The target is the septum site-determining protein MinC from Bacillota: MVLDRRPPQWSVTPSVSQQNSEERGSVEDSTLLVKRTIRSGQRLHYDGNVVVMGDVNPGAEIVCTGDILVLGSLRGVAHAGAEGKTDAIVFAFRLEPTQLRIAHLISRAPDEKLPQPEGPEVARVVGDRIQLSVYNH

The starting binder is a nanobody, numbered sequentially along its chain: QVQLQESGGGLVQAGGSLRLSCAASGYTDSIASTGWYRQAPGKEREFVAAIFDDGITNYADSVKGRFTISRDNAKNTVYLQMNSLKPEDTAVYYCAAADGSWTGLAYWGQGTQVTVSS

The two are predicted to dock like this:
Amino acid sequence: MVLDRRPPQWSVTPSVSQQNSEERGSVEDSTLLVKRTIRSGQRLHYDGNVVVMGDVNPGAEIVCTGDILVLGSLRGVAHAGAEGKTDAIVFAFRLEPTQLRIAHLISRAPDEKLPQPEGPEVARVVGDRIQLSVYNH
Amino acid sequence: QVQLQESGGGLVQAGGSLRLSCAASGYTDSIASTGWYRQAPGKEREFVAAIFDDGITNYADSVKGRFTISRDNAKNTVYLQMNSLKPEDTAVYYCAAADGSWTGLAYWGQGTQVTVSS
């Protein structure tokens, strides 16, 4: 642990150490790593980011306050930025959600069949809508 | 098309309450979510609260516990109950709705002024 210290101008050092930088970033940067597929009927709710090393099946649900990254097929429900973070993203190797939310915006799959994704995609809010784009690092 | 009309803004003293309304007209069956944003002079527009058609609600941290969003489906109206108002809540409040189509189109109202005096 590294404390953010400045030289004291008032000759008392303990007050500087009581304002350490740990508090500024620890909760807001939390990320949950899930090393399995999230199956139908399972729901995951997390205050932070979620990374799934696996699939998110139809009937499964992820809700989080940060970003969602699915290193697999996302076919269920995902809600990123659930407390209003409009710059949150949803990533998947195959992005085929039944429902996708970012902050207050929602995109639901239509009844008709959509073309399958050809590769990894990222969903984000651009202007007034959720926009899917091909991921090309 | 969807049209949104905000009402209920005004001048209120700190500690007071206001209720904003967002009435929707037009193709309102397509609306899947309604939210409130606000913009203070010289600041970027920020998210306040949202309600989805399944009843899920979201709030910005700065308003949690003080503001409540709700919906009256019979009137196609969404409310923002604002309690314990602070001068920092002074802003133009915008209602926004989004349809649930795959393209995810959003609609905006024209805004209503809320001024909280100390």
């Amino acid at each position: 642990m590294v404390l953010d210290r400045r030289p004291p101008q008032w000759s008392v050092t303990p007050s500087v150490s009581q304002q350490n930088s740990e508090e500024r970033g620890s909760v807001e940067d939390s990320t949950l790593l899930v090393k399995r597929t999230i199956r139908s009927g399972q729901r995951l709710h997390y205050d932070g980011n979620v990374v799934v090393m696996g699939d998110v099946n139809p009937g499964a649900e992820i809700v989080c306050t940060g970003d969602i990254l699915v290193l697999g097929s996302l076919r269920g429900v995902a809600h990123a930025g659930a407390e209003g973070k409009t710059d949150a993203i949803v990533f998947a190797f195959r992005l085929e959600p039944t429902q996708l939310r970012i902050a207050h915006l929602i995109s639901r799959a239509p009844d008709e069949k959509l073309p399958q994704p050809e590769g990894p995609e990222v969903a984000r809010v651009v202007g007034d809508r959720i926009q899917l784009s091909v991921y090309n690092h | 098309q969807v049209q949104l009309q905000e009402s209920g803004g005004g001048l209120v003293q700190a500690g007071g309450s206001l209720r904003l309304s967002c009435a929707a007209s037009g193709y309102t069956d397509s609306i899947a979510s309604t939210g409130w944003y606000r913009q203070a002079p010289g600041k970027e527009r920020e998210f306040v609260a949202a309600i989805f058609d399944d009843g899920i609600t979201n709030y910005a941290d700065s308003v949690k516990g003080r503001f409540t969003i709700s919906r009256d489906n019979a009137k196609n109206t969404v409310y923002l109950q604002m309690n314990s108002l602070k001068p920092e809540d002074t802003a133009v409040y915008y209602c926004a709705a989004a349809d649930g189509s795959w393209t995810g189109l959003a609609y905006w109202g024209q805004g209503t002024q809320v001024t909280v005096s100390s």

The structures and outcomes that follow are a model's predictions, plausible but not confirmed by measurement.

## Candidate 1: T103S

The first change is T to S at position 103, in the binder's CDR3 loop, where threonine grazes target R129 and I130. Evaluated for its effect on binding, the change is predicted to be strongly favorable and becomes the running best.

Serine brushes only target R129, but the binder shifts. Its W102 gains contact with target I130, and its F47 and N58 settle against target H104, which loses hydrogen bonds to binder S33 and Y37. Removing threonine's branching methyl may let the loop seat better.

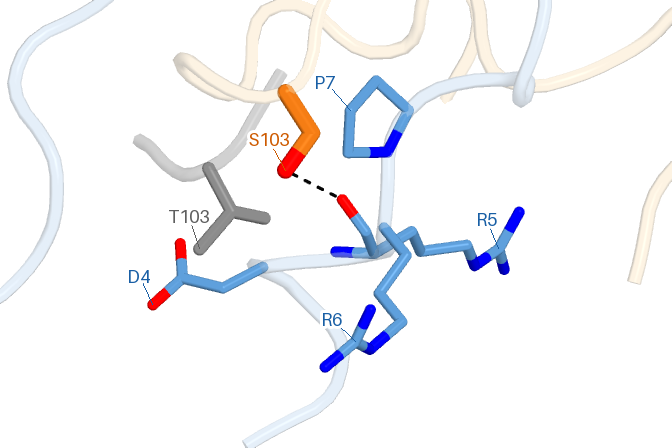
T103S with the old binder overlaid on the new pose, showing the old side chain in gray, the new in orange and target D4, R5, R6 and P7 in blue. Here and below, any dashes link polar atoms that lie close in one sampled model; the text follows the consensus of the predictions, so the two can differ.

## Candidate 2: D54S

Changing D to S at position 54, in CDR2, replaces an aspartate that forms a salt bridge with target R101. The computed result for binding is a loss relative to the running best.

Serine only skims target E61 and R101. The binder moves, and its D53 switches salt-bridge partners from target R108 to R101. One aspartate probably cannot serve both arginines.

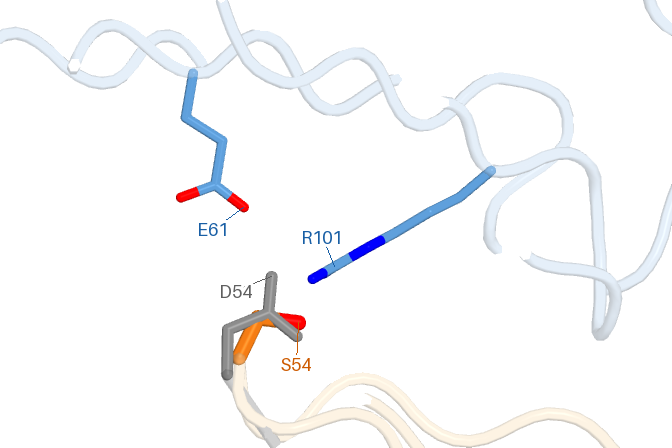
D54S near target E61 and R101, with the old binder overlaid on the new pose.

## Candidate 3: G100S

Next is G to S at position 100, where the CDR3 backbone hydrogen-bonds to the backbone of target R108. In this variant, interaction with the target is expected to be strongly disfavored.

The binder can no longer be placed reliably. The backbone pairing may require a shape or closeness that glycine allows and serine does not.

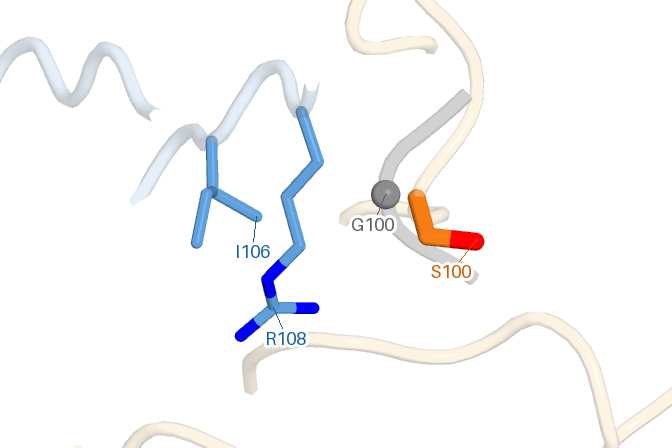
G100S beside target I106 and R108.

## Candidate 4: S103D

Changing S to D at position 103 puts a negative charge where serine lightly touches target R129. Predicted binding worsens sharply.

Aspartate makes no salt bridge with that arginine. The pose shifts, and binder W102 leaves target I130 for R108 and A109. The charge may unsettle the loop without finding a partner in return.

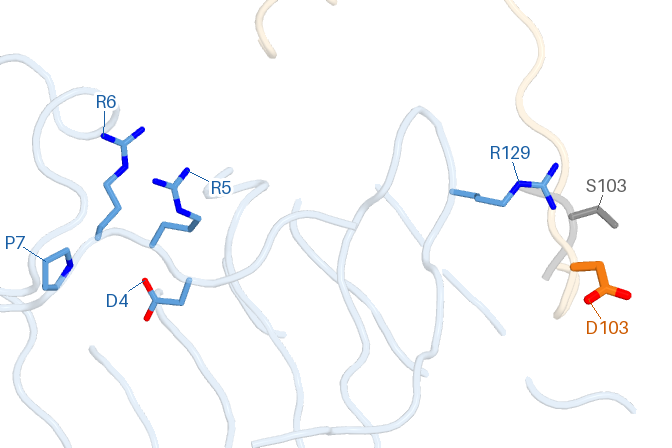
S103D with target R129 and D4 through P7.

## Candidate 5: F52L

The change is F to L at position 52, a CDR2 residue whose ring rests against target H79, R101, H104, L105 and I106. With it applied, modelled binding is greatly reduced.

No dependable pose emerges. Leucine is still hydrophobic, so this patch probably needs the broad, flat face of an aromatic ring.

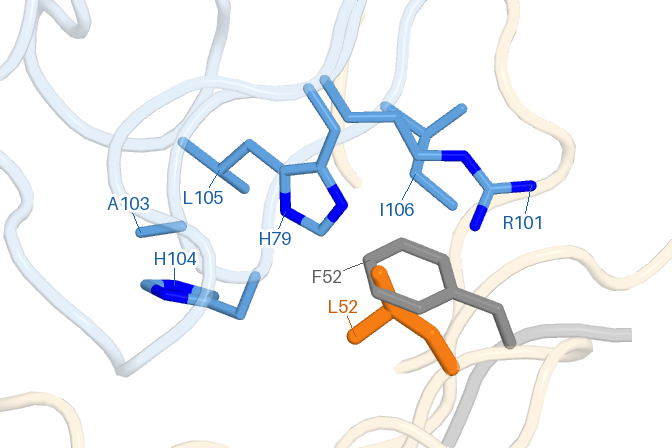
F52L among target H79, R101 and A103 through I106.

## Candidate 6: N58V

Changing N to V at position 58 replaces a CDR2 asparagine that hydrogen-bonds to the backbone of target A82 and leans on target H104. The predicted effect on binding is strongly favorable, and the change joins S103 in the running best.

Valine gives up the hydrogen bond and nestles against target A103 and H104, while binder L105 gains contact with the target's own L105. A compact nonpolar group seems to suit this surface better than an amide, which must shed water to bind.

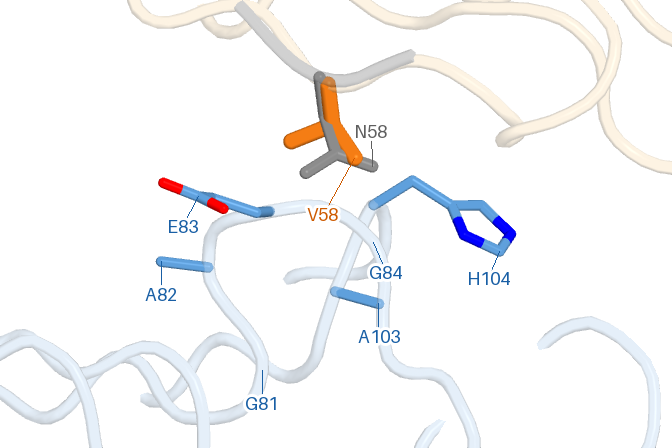
N58V with target G81 through G84, A103 and H104.

## Candidate 7: A98S

Here the change is A to S at position 98, a CDR3 alanine with no lasting target contact. The computed result is a gain in binding over the running best, so the serine is carried forward.

It only grazes target I106, but binder W102 gains a hydrogen bond to the backbone of target R108. The benefit may be indirect, with the small hydroxyl helping to shape the loop.

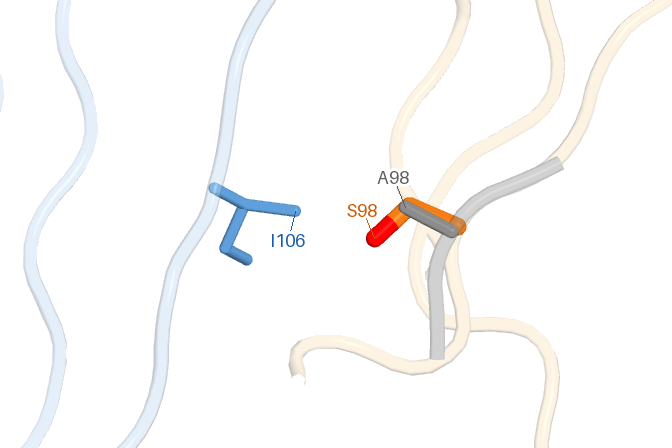
A98S beside target I106.

## Candidate 8: G104R

Changing G to R at position 104 adds a long, positive side chain where CDR3 skims target D128 and R129. Interaction with the target is predicted to be heavily disfavored.

Arginine finds no stable partner, despite the nearby aspartate. Binder W102 loses its packing against target I130, as does binder L105 against target D128. Glycine's flexibility may be what lets both neighbors sit properly.

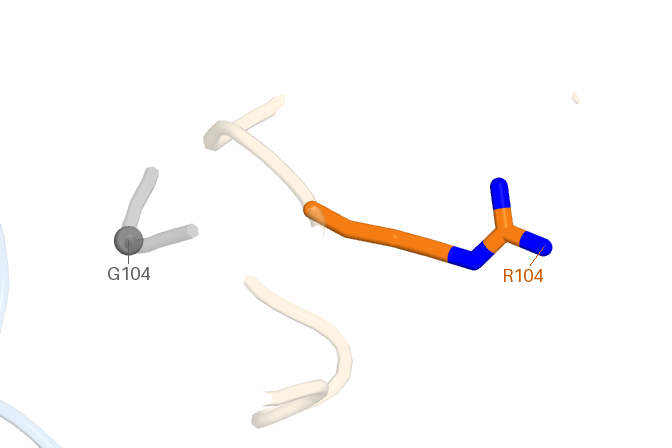
G104R, with the old binder overlaid on the new pose.

## Candidate 9: S98D

This candidate changes S to D at position 98, where serine lies at the edge of target I106. Modelled binding worsens.

Aspartate keeps that faint contact, but binder W102 loses its hydrogen bond to target R108, and binder Y37 comes off target H104. A charged group probably supports the loop less well than a neutral hydroxyl.

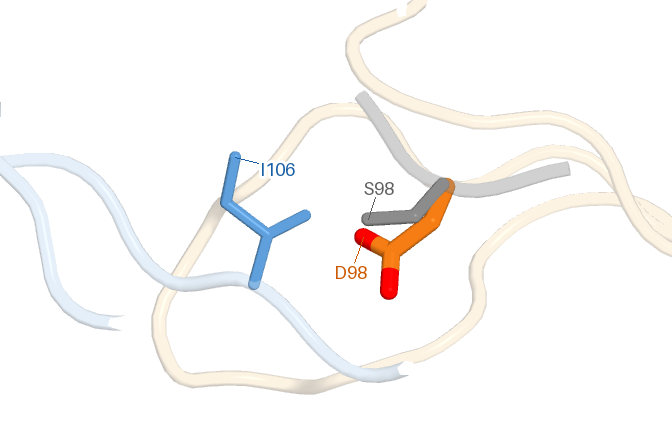
S98D beside target I106.

## Candidate 10: V58F

Changing V to F at position 58 enlarges the side chain lying against target A103 and H104. With this applied, binding is expected to be much reduced.

The ring keeps those contacts and also reaches target H79, A82, E83 and G84. However, binder Y37 loses target H104, and binder K64 loses its hydrogen bond to the backbone of target E83. The extra bulk may wedge neighboring residues away, so touching more need not mean fitting better.

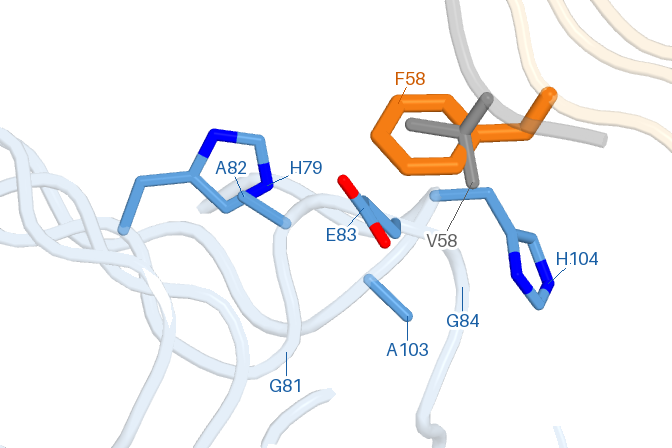
V58F among target H79, G81 through G84, A103 and H104.

## Candidate 11: L105I

The change is L to I at binder position 105, which rests on target L105 and D128 and shares a backbone hydrogen bond with the latter. The computed effect on binding is neutral, and the running best keeps leucine.

Isoleucine retains only the packing against target D128, and binder Y37 loses target H104. The contacts do not explain why these losses cost so little.

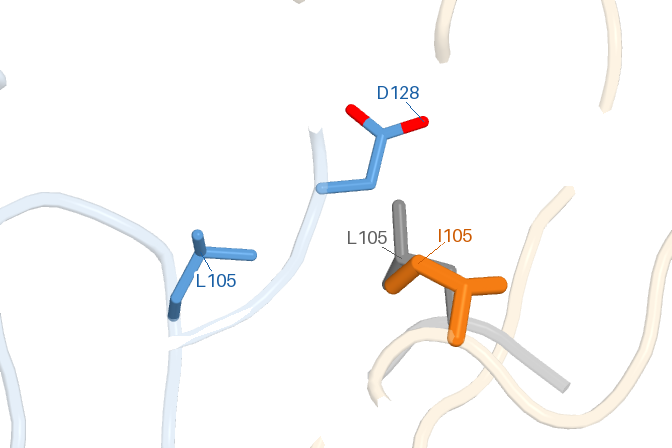
Binder L105I beside target L105 and D128.

## Candidate 12: A50E

Changing A to E at position 50 replaces a small CDR2 residue that just reaches target H104. The predicted result is a large loss of binding relative to the running best.

Glutamate presses against the histidine, and the pose shifts. Binder D54 approaches the like-charged target E61, while binder W102 and L105 lose packing with target L132 and D128, respectively. There is probably too little room for a long, charged side chain.

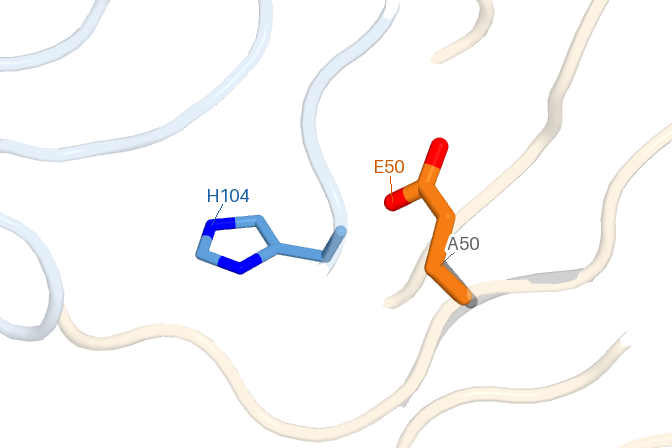
A50E at target H104, with the old binder overlaid on the new pose.

## Candidate 13: F52Y

Changing F to Y at position 52 adds a hydroxyl to the ring covering target H79, R101, H104, L105 and I106. In this variant, interaction with the target is expected to be disfavored.

Tyrosine keeps those contacts and adds hydrogen bonds to the backbone of target A103 and L105, so contacts alone do not explain the loss. Burying the hydroxyl may cost more than the bonds repay.

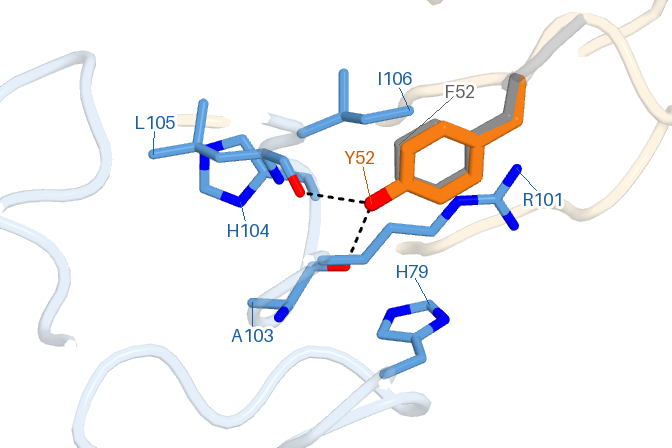
F52Y among target H79, R101 and A103 through I106.

## Candidate 14: S98P

Next is S to P at position 98, replacing the serine that brushes target I106. Computed binding worsens greatly.

Proline sits more firmly on that isoleucine, but the binder shifts, and its A32, Y37 and F52 lose target I106, H104 and L105, respectively. Proline restricts the backbone and lacks an amide hydrogen, which may distort the base of CDR3.

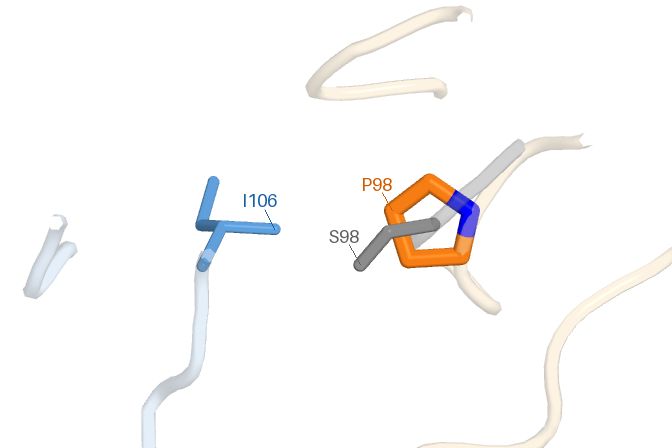
S98P at target I106, with the old binder overlaid on the new pose.

## Candidate 15: S103W

Changing S to W at position 103 puts a large aromatic group where serine grazes target R129. With this applied, predicted binding is severely reduced.

The new residue's backbone hydrogen-bonds to that arginine. Yet binder W102 trades target I130 for R108, P110 and L114, and binder L105 loses packing with target D128. Bulk here seems to displace W102 much as aspartate does.

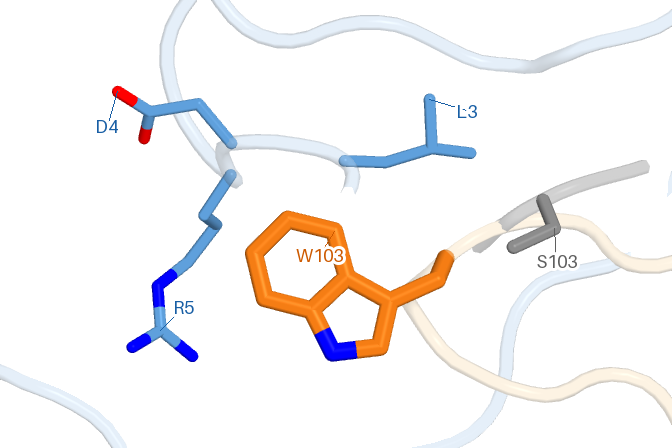
S103W with target L3, D4 and R5.

## Candidate 16: S103N

This candidate changes S to N at position 103, again at the light contact with target R129. The modelled effect on binding is neutral, and serine stays in the running best.

Asparagine touches the arginine just as lightly, and the other contacts hold. The position seems to accept a modest, uncharged polar residue without threonine's branch next to the backbone.

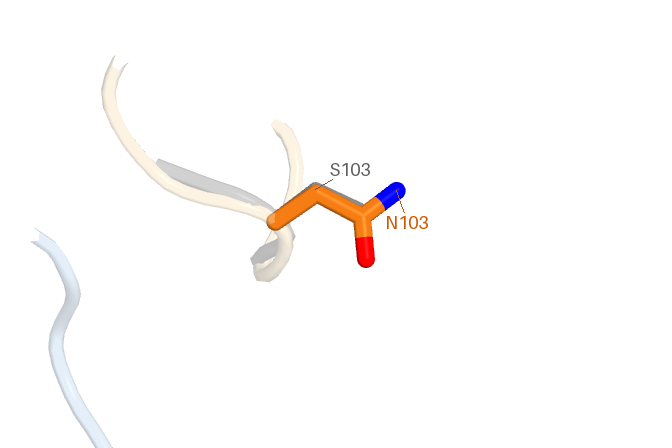
A close-up of S103N.

## Candidate 17: I56D

Changing I to D at position 56 replaces a CDR2 residue that skims target H79 and R101. The predicted result for binding is parity with the running best, so the change is not kept.

Aspartate forms a salt bridge with target R101, while binder F52 loses target L105. These effects may cancel, or the bridge may add little because binder D54 already pairs with that arginine.

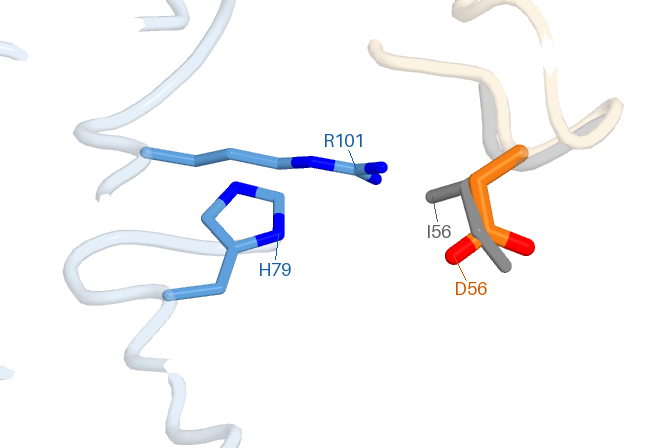
I56D beside target H79 and R101.

## The overall best

The best design is candidate 7, combining T to S at position 103, N to V at position 58 and A to S at position 98. It is predicted to bind far better than the start, with a confidently modelled interface.

Its sequence is: QVQLQESGGGLVQAGGSLRLSCAASGYTDSIASTGWYRQAPGKEREFVAAIFDDGITVYADSVKGRFTISRDNAKNTVYLQMNSLKPEDTAVYYCAASDGSWSGLAYWGQGTQVTVSS

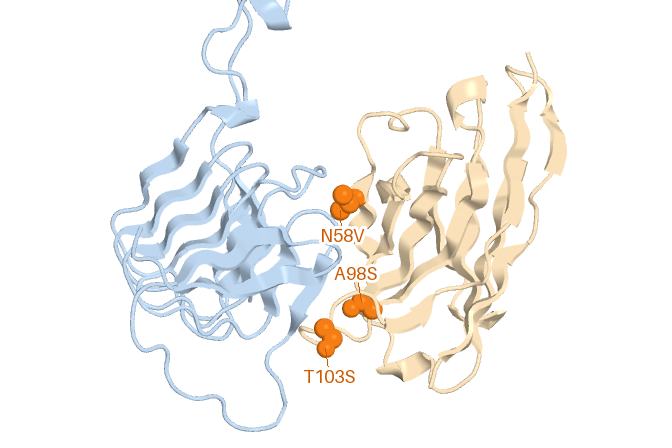
The final complex, with the target in pale blue, the binder in pale orange and the changed side chains as orange spheres.

## What MinC wants from a binder

The predictions favor closely fitted nonpolar packing around target H104 and its neighboring strands. On the binder, that means phenylalanine at 52, compact valine at 58 and small alanine at 50, supported by A32, Y37 and F47. Beside this patch, acidic binder residues D53 and D54 pair with target R108 and R101.

In CDR3, the favored arrangement sets binder W102 against target L100, S107, I130 and L132, flanked by backbone hydrogen bonds from binder G100 to target R108 and from binder L105 to target D128. The loop fares best with glycine at 100 and 104, serine at 98, serine or asparagine at 103, and leucine or isoleucine at 105.

The predictions argue against leucine or tyrosine at binder position 52, losing the charge at 54, and bulky residues at 50, 58, 103 or 104. They also disfavor aspartate at 98 or 103, threonine at 103 and proline at 98. Added local contacts seem to be worth little when they disturb the packing around target H104 or pull binder W102 from its hydrophobic seat.